Q: A tryptophan sits in a loop of our target, a phage head-tail adapter protein, at the site where a nanobody is placed. These are the sequences.

Target: MLHFMQQSCTIRRLKVTWDEYNSPTSEEWITLGKVRSRWRRKQFQALGPDANGAKHQVRERYRLYLPLWADIQAGDLVYAQHDPEPFEVSASCRIGTSHKEVEVERVRSL

Starting nanobody: QVQLVESGGGLVQAGGSLRLSCVVSGSVSNIIPNGWYRQAPGKQRELVAAIHSTGSTDYVDSVKGRFTISKDNAKKTVYLQMNSLKPEDTADYFCNLHWWEEEVGDVWGQGTQVTVSS

What kind of evidence is there?

A: Both the structures and the binding outcomes are computed, not measured. Numbering runs sequentially along each chain, without an antibody scheme. All substitutions are in the nanobody, and each candidate is compared with the template, the best design so far.

Q: What does p.Asp58Ser do in CDR2?

A: It is strongly disfavored by the calculation. Asp58 forms a salt bridge with target Lys100 and rests against target Ile95. With serine, no reliable binding arrangement emerges, plausibly because it is shorter and uncharged.

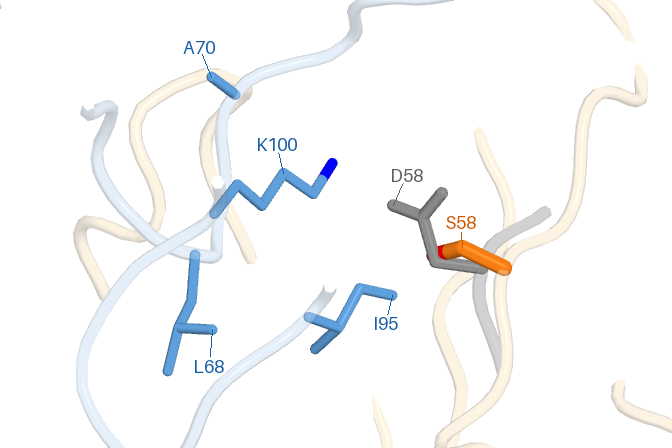
Substitution p.Asp58Ser on the template's pose near target Ile95 and Lys100, with the old side chain gray, the new orange and target residues blue. Only one of the repeated predictions is pictured each time, with dashes for its possible hydrogen bonds; only those that persist from model to model count as bonds in the text.

Q: And p.Glu101Tyr, in CDR3?

A: The candidate ranks far worse, with no dependable placement. Glu101 only grazes target Lys34, so the contacts do not explain so large an effect.

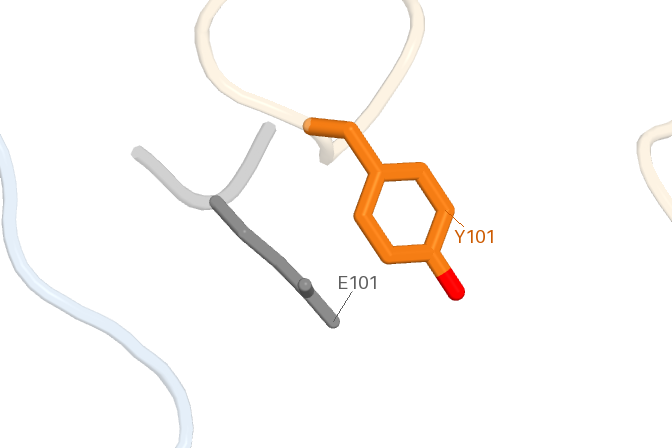
Substitution p.Glu101Tyr on the template's pose, with no target residue near enough to draw.

Q: How does p.His52Phe fare in CDR2?

A: It is favored and becomes the template. His52 touches only target Asp71, whereas phenylalanine lies against Trp69, Ala70 and Asp71. The larger, nonpolar ring seems to cover this loop better. Nanobody Thr54 also gains a hydrogen bond to target Arg13.

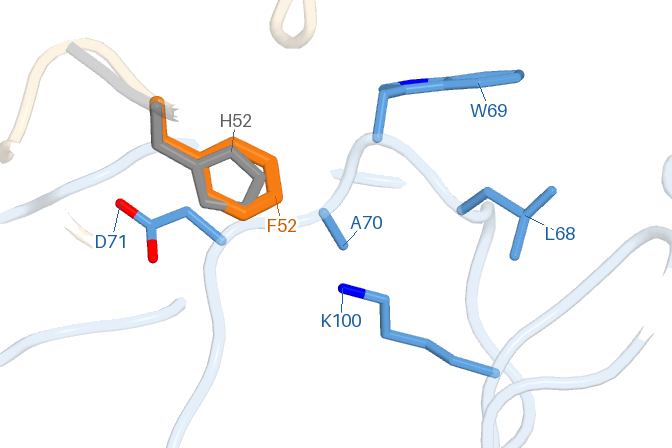
Substitution p.His52Phe beside target Trp69, Ala70 and Asp71.

Q: What about p.Asp58Ile?

A: A much weaker binder is expected, and its position is uncertain. Isoleucine might suit target Ile95, but it cannot replace aspartate's salt bridge to Lys100.

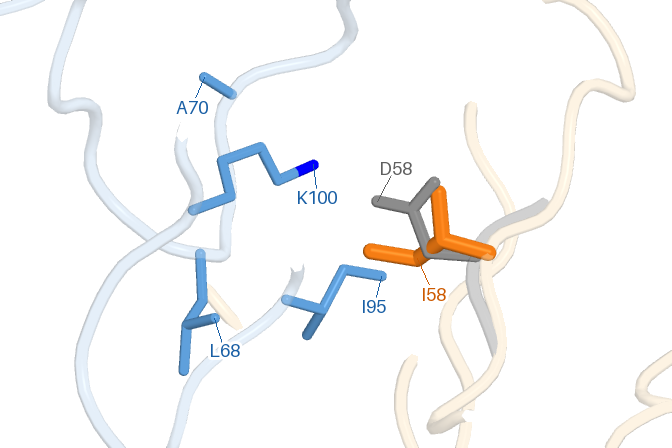
Substitution p.Asp58Ile on the template's pose, near target Ile95 and Lys100.

Q: And p.Phe52Pro?

A: It ranks far worse, without a trustworthy pose. Proline removes the ring covering target Trp69 through Asp71, and may also distort the CDR2 backbone.

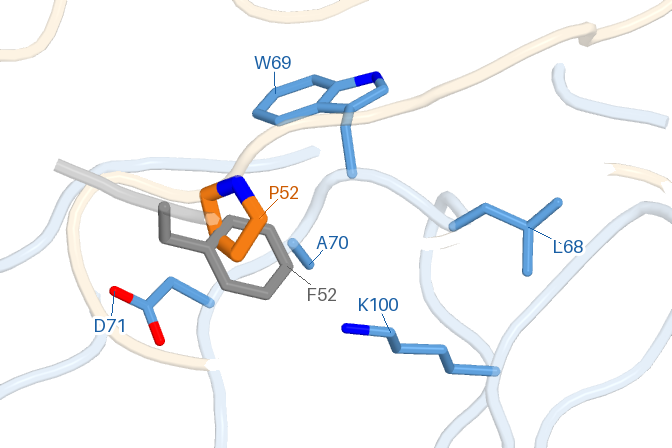
Substitution p.Phe52Pro near target Trp69, Ala70 and Asp71.

Q: Take p.Ser56Ala with p.Asp58Gln, both in CDR2.

A: The calculation strongly disfavors the pair and finds no convincing complex. Alanine lacks the hydroxyl that bonds to target Arg13, and glutamine lacks the charge that pairs with Lys100. Either loss could contribute.

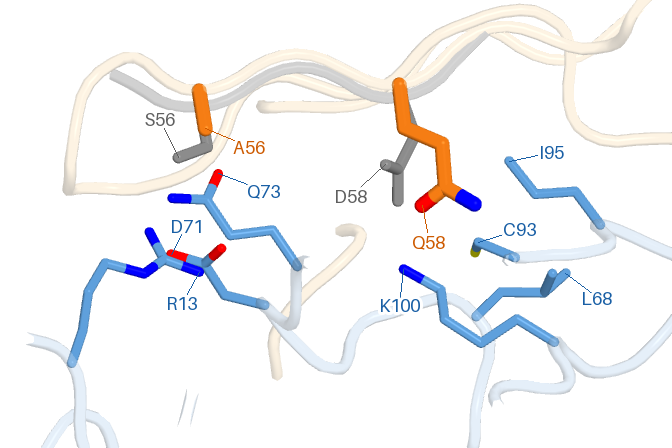
Substitutions p.Ser56Ala and p.Asp58Gln on the template's pose, near target Arg13, Ile95 and Lys100.

Q: What happens with p.Pro33Ser in CDR1 plus p.Ser56Arg?

A: The modelled interaction gets stronger, making this the template. Pro33 has no consistent contact, but Ser33 touches target Trp69 and hydrogen-bonds to its backbone. Arg56 trades serine's bond to target Arg13 for a salt bridge with Asp71, a hydrogen bond to the Ile72 backbone and contact with Gln73, despite the like charges of Arg13 and Lys100 nearby.

The pose shifts too: nanobody Ile32 reaches target Trp69, while nanobody Trp100 leaves target Leu32, Val35 and Trp69. Neither substitution can be credited alone.

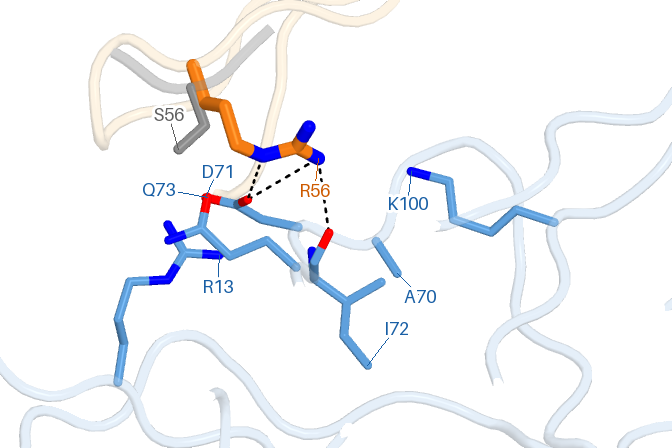
Substitution p.Ser56Arg among target Arg13, Asp71, Ile72, Gln73 and Lys100.

Q: Then p.Arg56Tyr?

A: It ranks far worse. Tyrosine keeps only the contact with target Gln73. Losing the salt bridge and backbone hydrogen bond apparently outweighs any relief from charge repulsion.

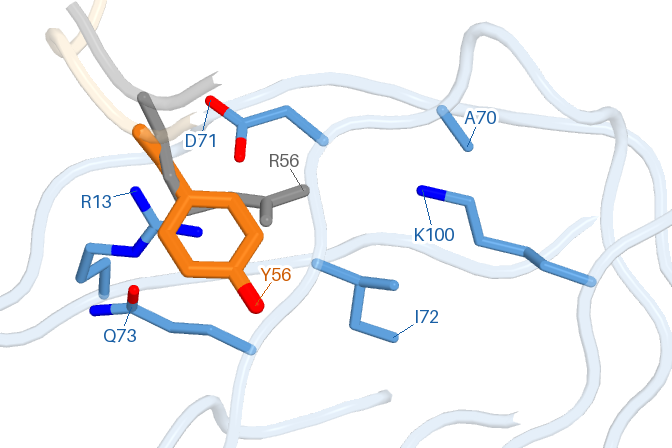
Substitution p.Arg56Tyr near target Asp71, Ile72 and Gln73.

Q: How about p.Arg56Ile with p.Asp58Tyr?

A: This candidate is expected to be a weaker binder. Both salt bridges disappear: Ile56 merely brushes target Arg13, Asp71 and Gln73, and Tyr58 hardly reaches Ile95. Nanobody Glu102 gains a backbone hydrogen bond to target Lys34, which may soften the loss. A pose can evidently persist without Asp58.

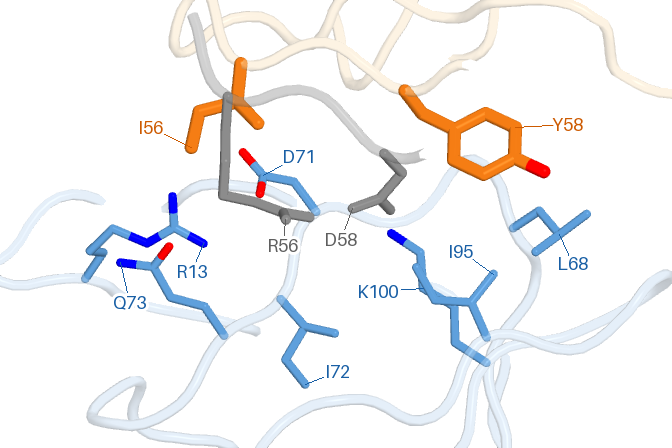
Substitutions p.Arg56Ile and p.Asp58Tyr near target Arg13, Asp71, Gln73 and Ile95.

Q: And p.Asn34Thr in CDR1 with p.Phe52His?

A: The modelled interaction gets much weaker. Neither residue at nanobody position 34 holds a lasting target contact, while His52 keeps target Asp71 but gives up Trp69 and Ala70. That fits the earlier preference for phenylalanine, though threonine may contribute indirectly.

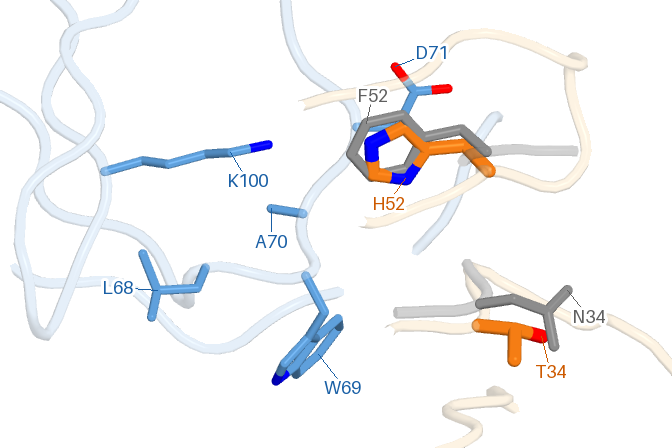
Substitutions p.Asn34Thr and p.Phe52His, with target Trp69, Ala70 and Asp71.

Q: What of p.Phe52Asp together with p.His98Tyr in CDR3?

A: They are heavily disfavored, leaving the placement unresolved. Aspartate removes the ring and would put a negative charge near target Asp71. Tyrosine replaces a histidine that touches and hydrogen-bonds to target Trp69. Their effects cannot be separated.

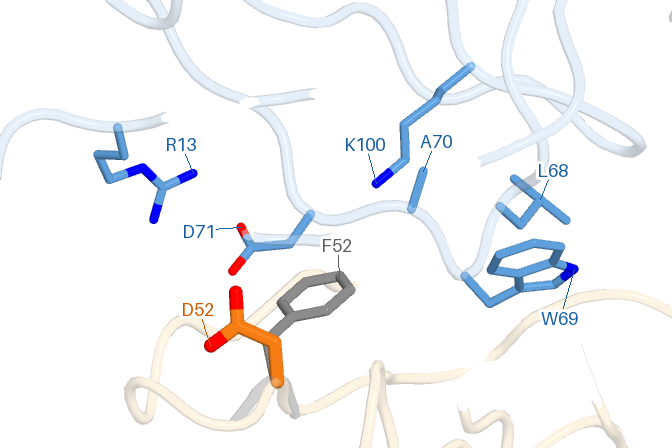
Substitution p.Phe52Asp on the template's pose, near target Trp69, Ala70 and Asp71.

Q: What does p.His98Asn do?

A: The ranking is about the same, so the template stays. Asparagine still touches target Trp69 but loses histidine's hydrogen bond, suggesting that this bond adds little.

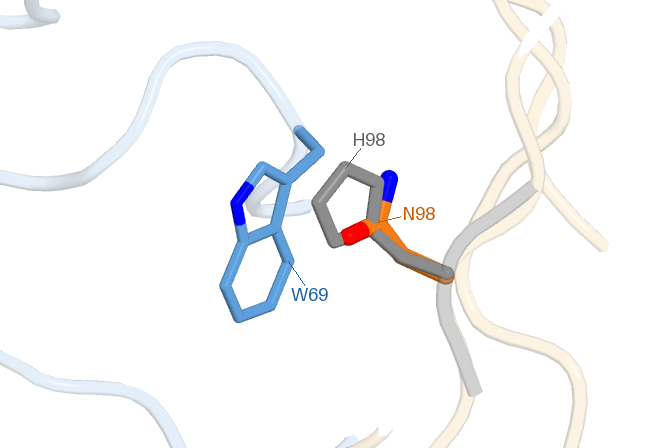
Substitution p.His98Asn beside target Trp69.

Q: And p.Ile32Val, in CDR1?

A: Predicted binding is essentially unchanged, and Ile32 is retained. Both branched, nonpolar side chains lie against target Trp69, so the extra carbon appears dispensable.

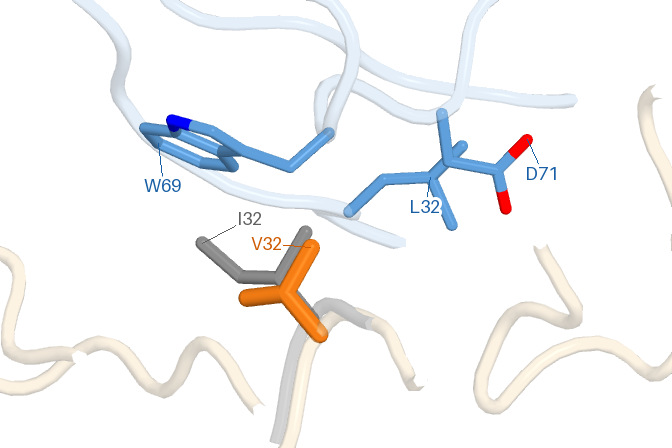
Substitution p.Ile32Val near target Leu32, Trp69 and Asp71.

Q: How does p.Phe52Ile do with p.Arg56Asp?

A: The candidate ranks far worse and has no credible pose. Isoleucine lacks the flat ring that covers the target's Trp69 loop, and aspartate reverses the charge facing Asp71. Both are plausible causes.

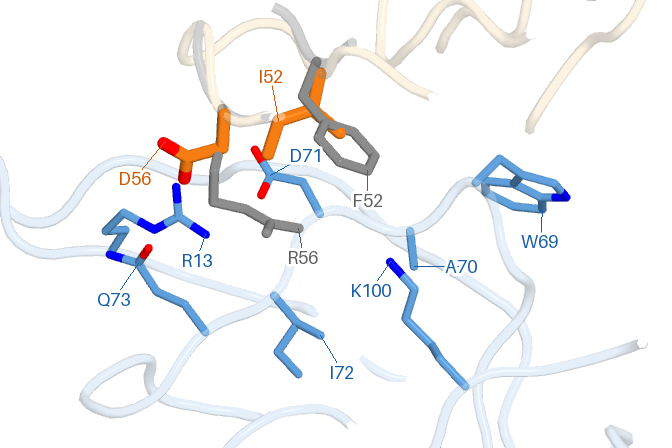
Substitutions p.Phe52Ile and p.Arg56Asp on the template's pose, near target Trp69, Asp71 and Gln73.

Q: What about p.Phe52Ser?

A: A far weaker binder is predicted, with no well-defined complex. Small, polar serine probably cannot reproduce phenylalanine's coverage of target Trp69, Ala70 and Asp71.

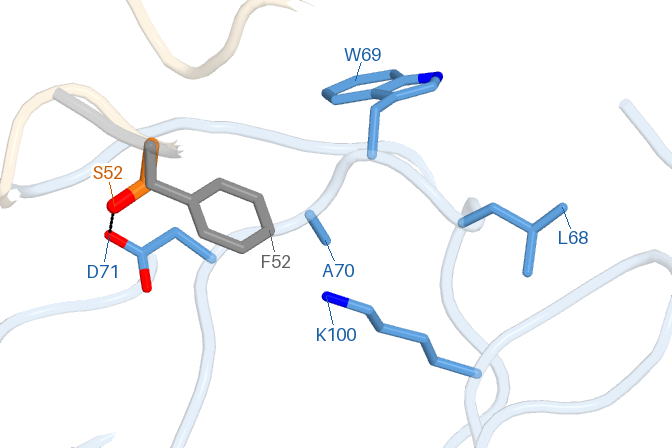
Substitution p.Phe52Ser near target Trp69, Ala70 and Asp71.

Q: And p.Trp100Arg, in CDR3?

A: The calculation favors it, and it becomes the template. In the shifted pose, Trp100 touches target Thr31 and Gly33. Arginine keeps Gly33 and adds a hydrogen bond to the Lys34 backbone, so a flexible donor may suit this strand better than a bulky ring. Framework residues Tyr37 and Gln44 gain contacts with target Leu68 and Thr97, respectively, while nanobody His98 loses its hydrogen bond to Trp69.

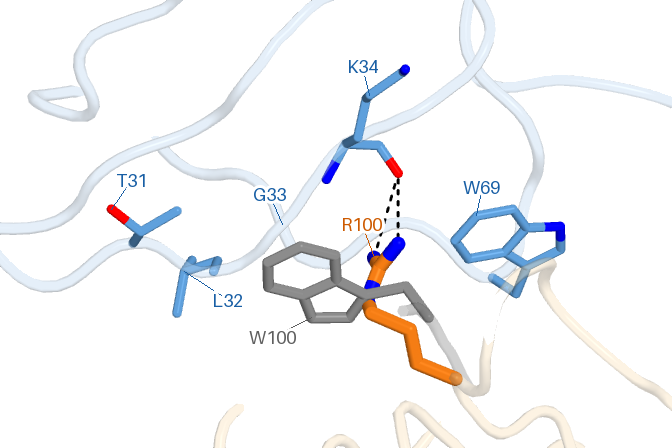
Substitution p.Trp100Arg beside target Thr31, Gly33 and Lys34.

Q: What comes of p.Thr54Phe in CDR2 with p.His98Trp?

A: The modelled interaction gets weaker. Phe54 reaches target Ile30 and Leu32 but sacrifices threonine's hydrogen bond to Asp71. Trp98 touches target Trp69 as histidine does, and nanobody Tyr37 loses target Leu68. The added bulk seems not to repay these losses, though neither substitution is isolated.

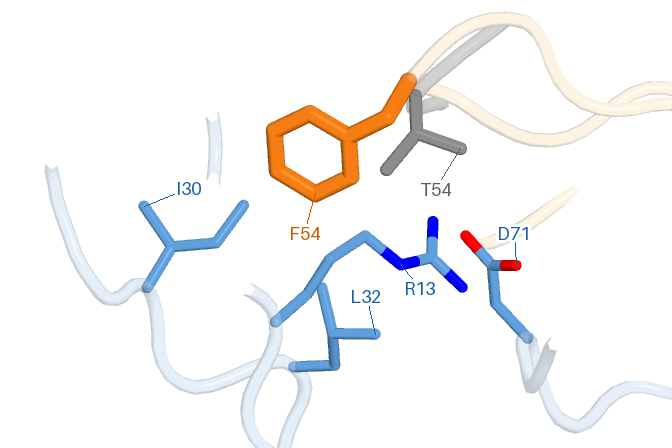
Substitution p.Thr54Phe near target Ile30, Leu32 and Asp71.

Q: And p.Phe52Leu with p.Asp58Lys?

A: The pair is strongly disfavored, with no secure placement. Leucine removes the aromatic ring from the target's Trp69 loop, and lysine would face target Lys100 with a like charge instead of a salt bridge. Either could be responsible.

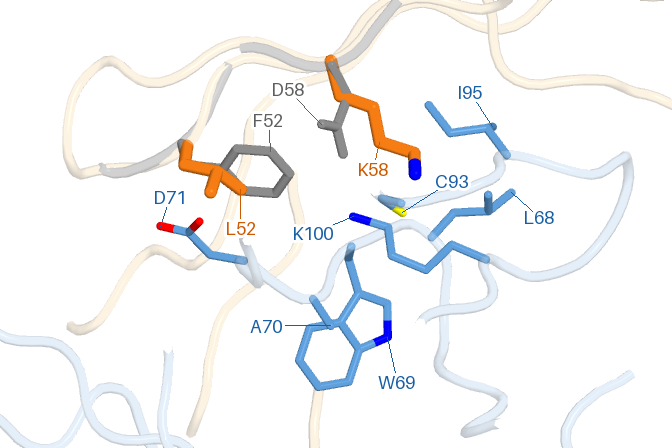
Substitutions p.Phe52Leu and p.Asp58Lys on the template's pose, near target Trp69, Ile95 and Lys100.

Q: Which design is best overall?

A: The one carrying p.Pro33Ser, p.His52Phe, p.Ser56Arg and p.Trp100Arg. It ranks far better than the start, and its interface is predicted with confidence.

Its sequence: QVQLVESGGGLVQAGGSLRLSCVVSGSVSNIISNGWYRQAPGKQRELVAAIFSTGRTDYVDSVKGRFTISKDNAKKTVYLQMNSLKPEDTADYFCNLHWREEEVGDVWGQGTQVTVSS

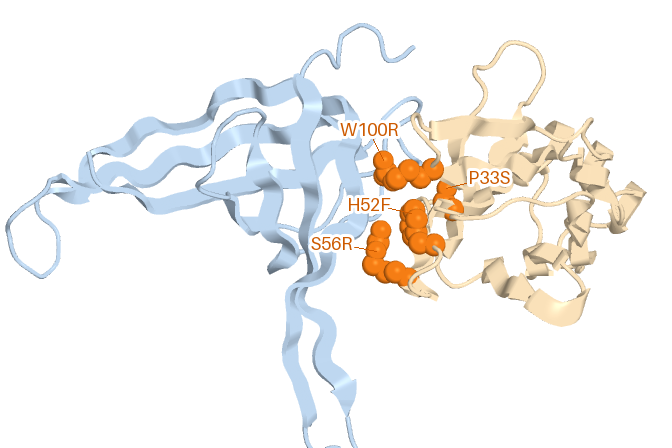
The final complex, with the target pale blue, the nanobody pale orange and side chains differing from the start as orange spheres.

Q: So what does this target want from a binder?

A: The predictions favor surrounding the target's loop from Trp69 to Asp71. Nanobody Phe52 covers it with an aromatic ring, while Ile32, His98 and Val104 also meet Trp69. Valine is tolerated at 32 and asparagine at 98. Ser33 arrives alongside Arg56 and has no steady contact in the final model, so its own value is uncertain.

Around that loop, they favor matched polar partners: Arg56 for target Asp71 and the Ile72 backbone, Thr54 for Asp71, Asp58 for target Lys100, and Arg100 for the target's Lys34 backbone. Framework Tyr37 and Leu47 rest against target Leu68, and Gln44 against Thr97.

They argue against replacing Phe52 with the smaller or nonaromatic residues tried, removing or reversing the charges at 56 and 58, adding large rings at 54 and 98 together, and putting tyrosine at 101.